# Single replacements in a nanobody against a DUF1934 protein

An aspartate on one of the target's strands stands out at this site: in the starting model, it forms a salt bridge with the nanobody's CDR3 and hydrogen-bonds to CDR1. The target is a DUF1934 domain-containing protein from Bacillota, possibly just one domain of it.

Target sequence: MTKDVLVTVRGLQMTPDGDDTIEVTTTGKYYEKDGKRYLFYDEIGDDTNLIVKNSIQITEEHVSVSKKGLINAQMNFEKENKLVSVYETPYGQMEMGVYTTGICIDERDDFLELKLEYLLEINNQHVSDSEILLQIRPQTN

Starting nanobody: QVQLVESGGGLVQAGGSLRLSCAASGFKLSSADVYWYRQAPGKEREWVAAIFSFRGRTEYADSVKGRFTISRDNAKNTVYLQMNSLKPEDTAVYYCYVYRFFSYWGQGTQVTVSA

Computed backbone of the complex, before any changes:
């Protein structure tokens, strides 16, 4: 059963040069099937070549984030594990290590919150401590 | 609230120079990957240059390599594109694009290079 939802994406990145946050609210589609939660939302530009489509699969043990379009990325989160993520850019591929320190799911009536805490590495060097918070609510009207 | 504002476009003769700016508010550009794209009339938007949050690494499209330089001023939260030795085929609207957890586009600045 697919629902129209409001999706709030909050990103926190902590580096030696200081902390920084981003928060955006957009619309998306949400459904549950076979014990998995699925979230879809688009990052839209002026034409179809500028769209980044997001597909997020959520379970208690594993979260995957796939971005396709102008930016192509696959990020996988598994608590207490470092997984390789791939980030494709116009100049080529970049591989990153994502070490997940926390996956927290909070579900209440008409509300789902996912919190991901992780360390980002490039070339075995620490880049940032990061947190992604996803909040999913029914779209009003 | 994230905003990107490009500036510095204009009309210039071939062989001339311009410096474009992309000023950001609502987050730190030093923590994001910043790209310049351009779009000529009737053509698809094409990548020009990038500066990455990781160690400030820069990359350029082959068509501009050696002529364009991307840089970042963290104190002003601004990314620059220095365009030297401009050619008529560089005529386009230039866009700032930022990726960090989500995609953000500026509205663009026109660059016109006359023969």
């Amino acid at each position: 059963m697919t629902k129209d939802v409001l999706v709030t994406v909050r990103g926190l990145q902590m580096t030696p040069d200081g902390d920084d946050t981003i928060e955006v609210t957009t619309t998306g589609k949400y459904y549950e099937k076979d014990g998995k939660r699925y979230l879809f939302y688009d990052e839209i530009g002026d034409d179809t070549n500028l769209i980044v489509k997001n597909s997020i699969q959520i379970t208690e043990e594993h979260v995957s984030v796939s971005k396709k379009g102008l930016i192509n990325a696959q990020m996988n989160f598994e608590k207490e594990n470092k997984l390789v993520s791939v980030y494709e850019t116009p100049y080529g591929q970049m591989e990153m290590g994502v070490y997940t320190t926390g996956i927290c799911i909070d579900e209440r009536d008409d509300f789902l919150e996912l919190k991901l805490e992780y360390l980002l590495e490039i070339n075995n060097q620490h880049v940032s401590d990061s947190e992604i918070l996803l909040q999913i609510r029914p779209q009003t009207n | 609230q994230v905003q990107l504002v490009e500036s510095g476009g204009g009309l210039v003769q071939a062989g001339g120079s311009l410096r474009l700016s992309c000023a950001a508010s609502g987050f730190k550009l030093s923590s994001a990957d910043v790209y310049w794209y351009r779009q000529a009339p009737g053509k698809e938007r094409e990548w020009v240059a990038a500066i990455f949050s990781f160690r400030g690494r820069t990359e350029y499209a082959d068509s501009v390599k050696g002529r364009f330089t991307i840089s970042r001023d963290n104190a002003k939260n601004t990314v620059y594109l220095q365009m030297n030795s401009l050619k008529p085929e560089d005529t386009a609207v230039y866009y700032c694009y930022v990726y960090r957890f989500f995609s953000y586009w500026g509205q663009g600045t026109q660059v016109t290079v006359s023969a």

All structures and binding effects here are computed, and none is measured. Numbering is sequential along each chain, with no antibody scheme. Each mutant is built on the best design so far, called the template, and compared with it.

## R55→H

The modeled complex suggests that R55→H leaves binding about the same. This CDR2 residue hydrogen-bonds to target Q125 as either arginine or histidine, so a full positive charge seems unnecessary. Binder F52 and F54 also reach target T89 and M94, with no clear benefit. The template keeps R55.

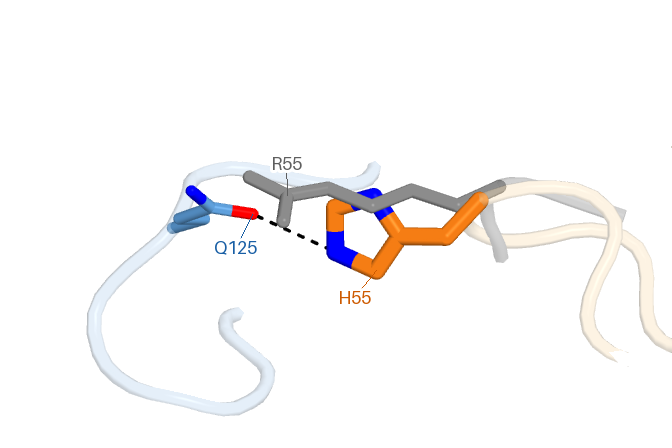
R55→H beside target Q125, with the old side chain gray, the new one orange and target residues blue. Dashes in these pictures mark polar contacts in a single prediction; a bond that most other predictions lack is treated as absent in the text.

## K28→D

One would expect the K28→D mutant to bind more weakly than the template. In CDR1, K28 hydrogen-bonds to the target's D19 backbone, lies against its D20 and bonds to that residue through its own backbone. The mutant cannot be placed reliably, but a carboxylate would plausibly be repelled by this acidic stretch. K28 stays.

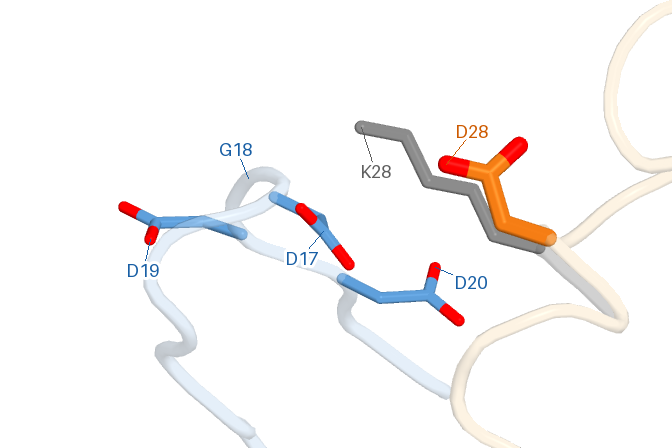
K28→D near target D17, G18, D19 and D20.

## F27→Y

So here's the deal with F27→Y: it is predicted to bind far worse. F27, also in CDR1, rests on target I22, and the tyrosine mutant has no dependable binding geometry. The added hydroxyl may be hard to accommodate in a nonpolar contact, though that is only an inference. F27 stays.

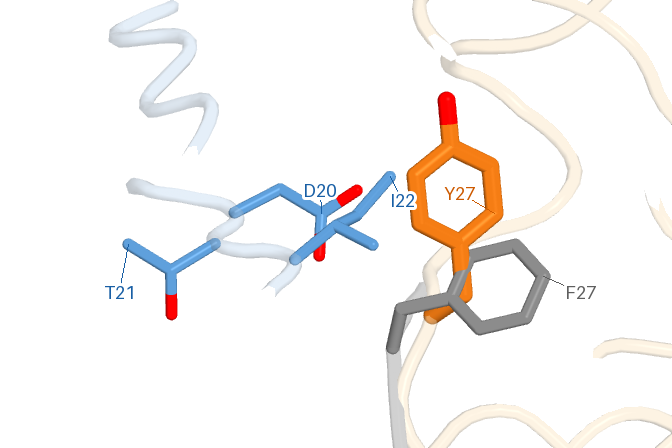
F27→Y near target D20, T21 and I22.

## D33→F

Modeling suggests that D33→F greatly loosens binding. The CDR1 aspartate hydrogen-bonds to target Y87, whereas phenylalanine gives no trustworthy complex. The ring cannot make that bond and may be too bulky here. The template keeps D33.

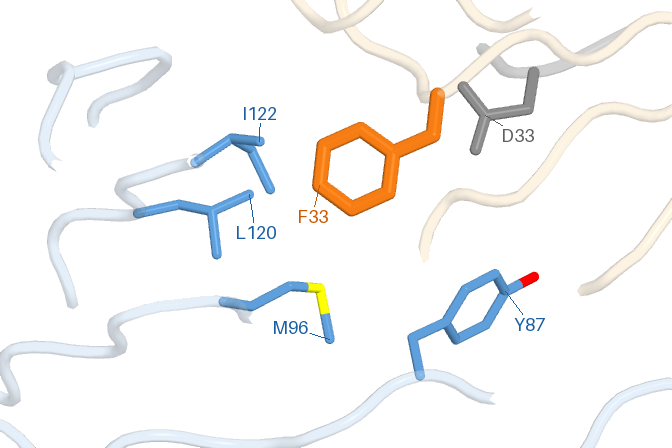
D33→F near target Y87, M96, L120 and I122.

## E59→Y

One would expect E59→Y to bind more tightly than the template. Both CDR2 side chains lie against target Y91, but an aromatic ring probably offers that loop tyrosine a better surface than glutamate does. Elsewhere, binder F101 gains contact with target L12, while binder K28 loses its bond to the target's D19 backbone. This mutant becomes the template.

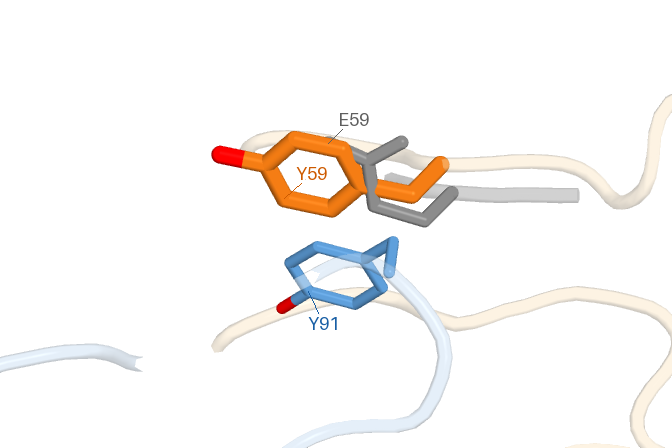
E59→Y beside target Y91.

## Y59→V

With Y59→V, the prediction is worse binding. Valine still touches target Y91, but presumably covers less of it than the ring does. Binder R57 now meets Y91 and binder K28 bonds to the target's D17 backbone, while binder F101 loses target G11 and L12. Since tyrosine outperforms both glutamate and valine, a broad, flat face seems to matter more than hydrophobicity alone. Y59 stays.

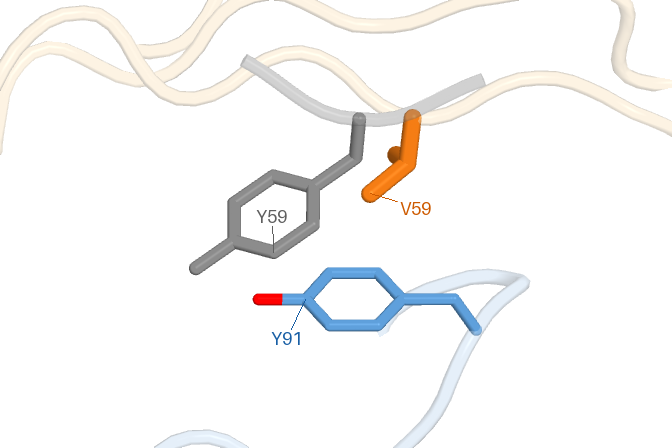
Y59→V beside target Y91.

## Y97→P

The modeled complex suggests that Y97→P loosens binding. At the base of CDR3, the tyrosine contacts target I71, while proline touches neighboring L70 instead. Binder V2, R45 and Y95 pick up contacts, but binder F101 loses target G11 and L12. Losing a large side chain beside this hydrophobic loop is a likely cost, and proline may also strain the backbone. Y97 stays.

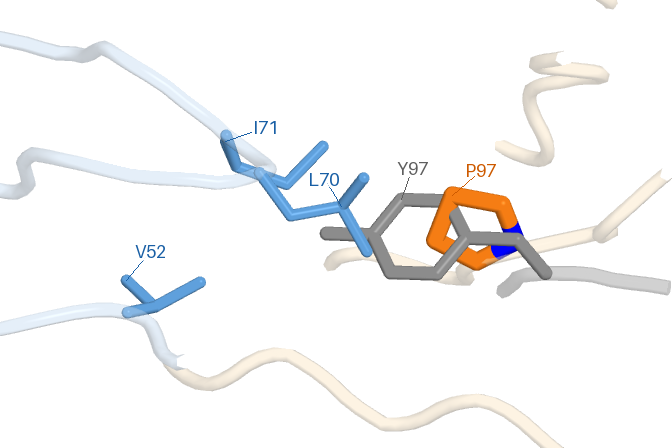
Y97→P near target V52, L70 and I71.

## F101→E

One would expect F101→E to bind more tightly than the template. In CDR3, F101 lies against target G11, L12, Q13 and I132, with a backbone hydrogen bond to target K67. Glutamate gives up L12 but retains G11, I132 and the backbone bond, and it hydrogen-bonds to Q13. Meanwhile, binder R100 trades its bond to Q13 for one to the G11 backbone.

The likely lesson is that glutamate's methylenes supply enough nonpolar contact while its tip finds a polar partner. The template is now E59→Y/F101→E.

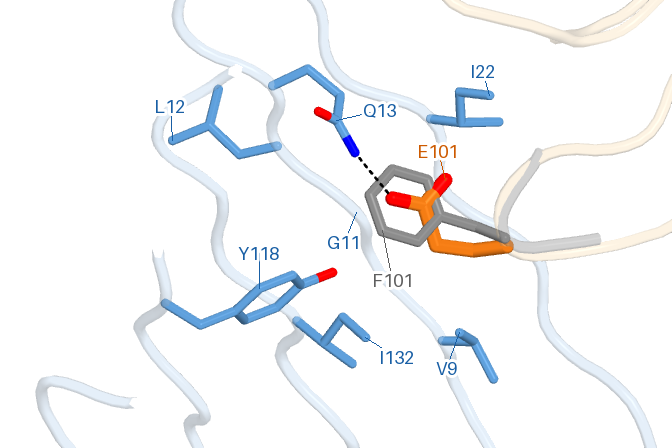
F101→E near target G11, L12, Q13 and I132.

## F27→I

Here's the deal with F27→I: predicted binding is about the same. Isoleucine takes over the contact with target I22. Small rearrangements occur elsewhere, including binder Y99 gaining a hydrogen bond to target K67 as binder E101 loses one. Taken with the tyrosine result, this suggests that position 27 needs a nonpolar side chain, aromatic or not. The template keeps F27.

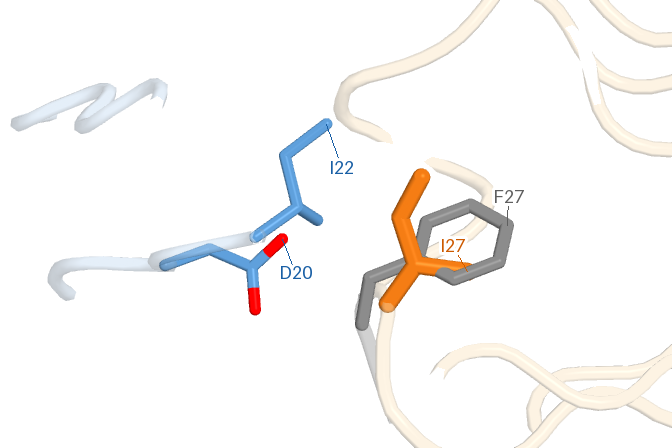
F27→I near target D20 and I22.

## Y97→S

The calculations suggest that Y97→S loosens binding sharply. In the current template, Y97 leans on target L70, and the serine mutant's placement is uncertain. As with proline, a small side chain probably fails to fill the space beside the target's L70 and I71. Y97 stays.

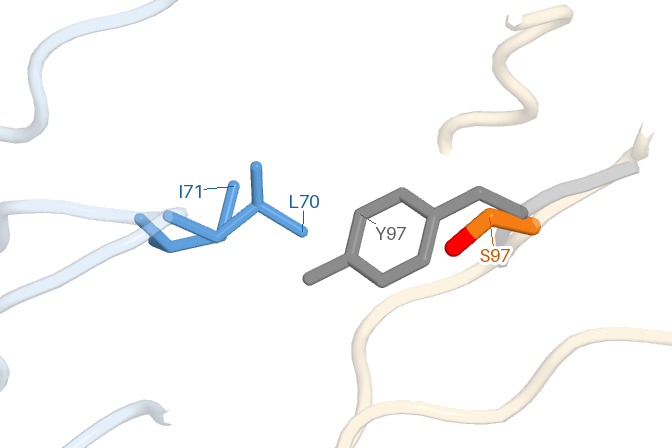
Y97→S, laid onto the template's pose, near target L70 and I71.

## D33→F in the E59→Y/F101→E template

One would expect D33→F to bind far more weakly than this template. By now D33 has no consistent target contact, whereas phenylalanine reaches target Y87 and M94. However, binder F54 loses target I122 and binder E101 loses its backbone bond to target K67, although binder Y99 and R100 gain contacts.

Those exchanges don't readily explain such a large drop. Crowding would fit both backgrounds better than the loss of a hydrogen bond alone. D33 stays.

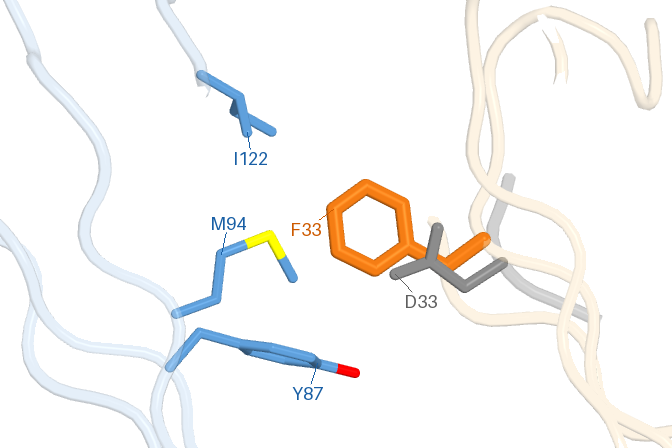
D33→F near target Y87, M94 and I122.

## E101→Y

For E101→Y, the predicted result is worse binding. Tyrosine keeps contact with target G11 and I132 and bonds to the L12 backbone, but drops the hydrogen bonds to Q13 and K67. Binder R100 also loses its bond to the target's G11 backbone, and gains at binder Y35, F54 and Y99 apparently don't compensate. Glutamate outperforms both aromatics tried, perhaps because it better supports this polar network. E101 stays.

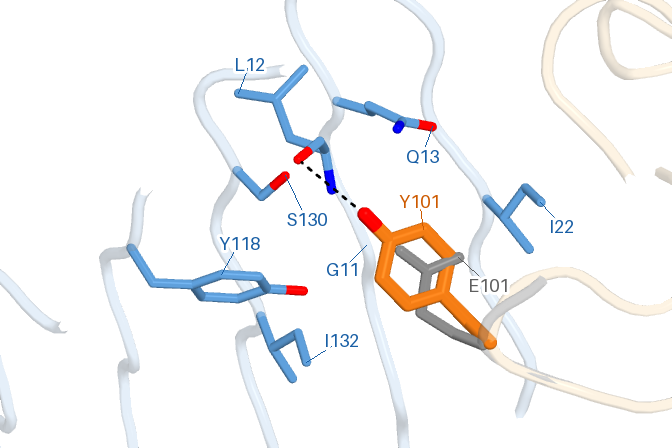
E101→Y near target G11, L12, Q13 and I132.

## Y35→W

The modeled complex suggests that Y35→W weakens binding. In CDR1, Y35 sits against target P90 and Y91. Tryptophan keeps P90 but exchanges Y91 for I71. Binder A50 also loses target Y91 and binder E101 loses target I132, while binder R45 reaches target T48. The larger ring may disturb the fit around Y91. Y35 stays.

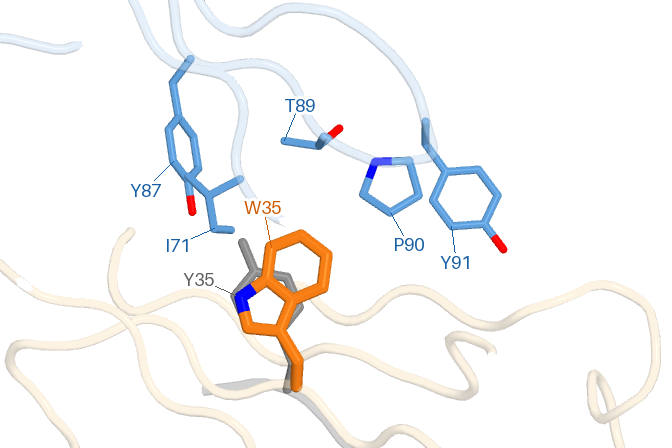
Y35→W near target I71, P90 and Y91.

## R100→S

One would expect R100→S to bind much more weakly than the template. This CDR3 arginine makes the salt bridge to target D20, hydrogen-bonds to the target backbone at G11 and D20, and lies along target Q13 and I22. No reliable complex emerges with serine, which has neither the reach nor the charge to take over those roles. R100 stays.

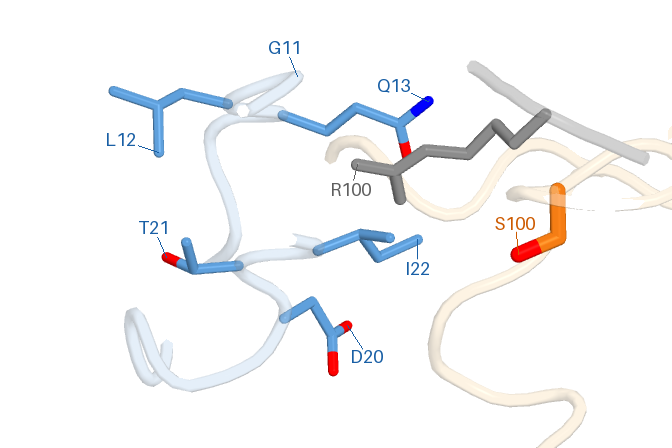
R100→S near target G11, Q13, D20 and I22.

## Y99→D

The deal with Y99→D is that it's predicted to bind far worse. The CDR3 tyrosine rests against target K67 and I71, and the aspartate mutant cannot be positioned with confidence. An acid near a lysine sounds attractive, but it removes the ring's broad surface and could put a charge near the target's I71 and acidic E43. Y99 stays.

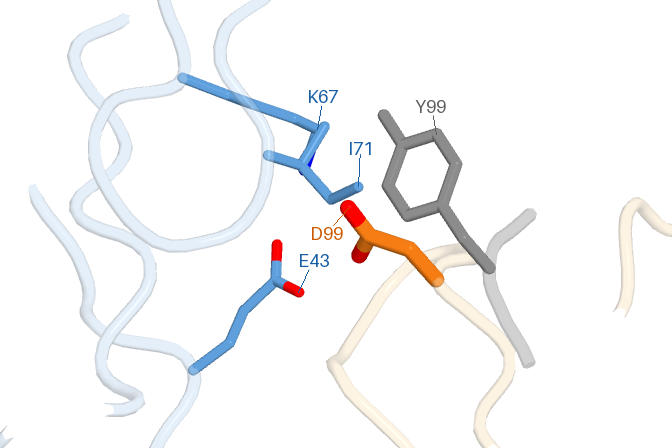
Y99→D, laid onto the template's pose, near target E43, K67 and I71.

## Y104→F

Modeling suggests that Y104→F tightens binding. This CDR3 tyrosine touches target I22, and phenylalanine touches both I22 and V24. Removing the hydroxyl plausibly lets the ring settle onto these nonpolar strand residues. This mutant becomes the template.

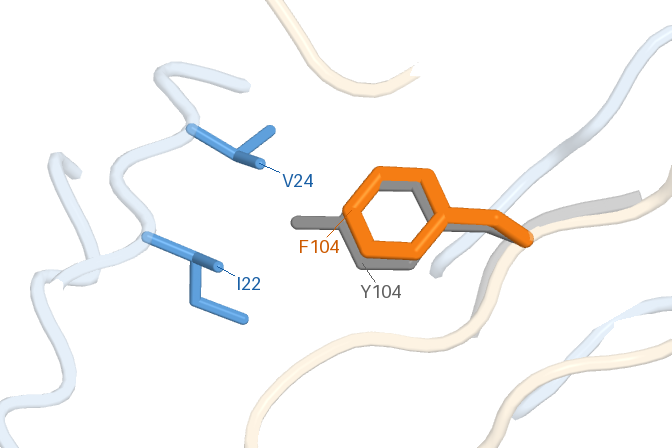
Y104→F beside target I22 and V24.

## What the target wants

The best design overall is E59→Y/F101→E/Y104→F. It is predicted to bind far better than the starting nanobody, with a confidently modeled interface.

Final nanobody: QVQLVESGGGLVQAGGSLRLSCAASGFKLSSADVYWYRQAPGKEREWVAAIFSFRGRTYYADSVKGRFTISRDNAKNTVYLQMNSLKPEDTAVYYCYVYREFSFWGQGTQVTVSA

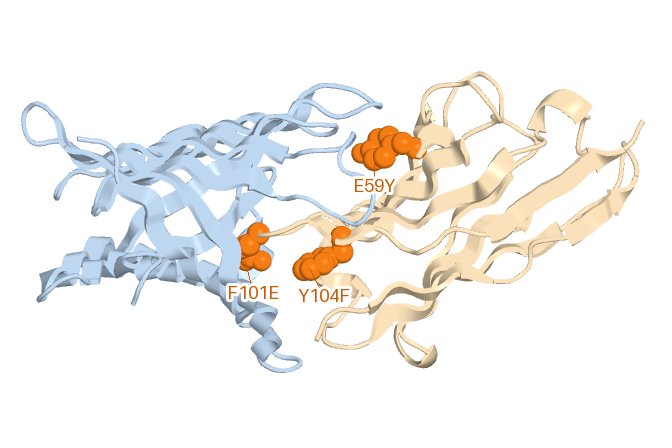
The whole final complex, with the target pale blue, the binder pale orange and the side chains that differ from the start as orange spheres.

At the target's acidic stretch around D20, the predictions favor the binder's positively charged R100 and K28. Next to them, binder E101 suits target Q13, while target I22 and V24 call for nonpolar partners: phenylalanine at binder position 104, and phenylalanine or isoleucine at 27.

Around the target's L70/I71 and P90/Y91 loops, the predictions favor tyrosines at binder positions 35, 59, 97 and 99. Y97 seems worth keeping even though it shows no steady target contact in the final model. Position 55 accepts arginine or histidine as a partner for target Q125. Binder F52, F54, F102, S103 and framework residues Y37, R45, W47 and W105 also contribute contacts, but are not varied here.

On the binder, the predictions argue against an acid at 28 or 99, a ring hydroxyl at 27 or 104, extra bulk at 33 or 35, an aromatic at 101, and small side chains at 59, 97 or 100.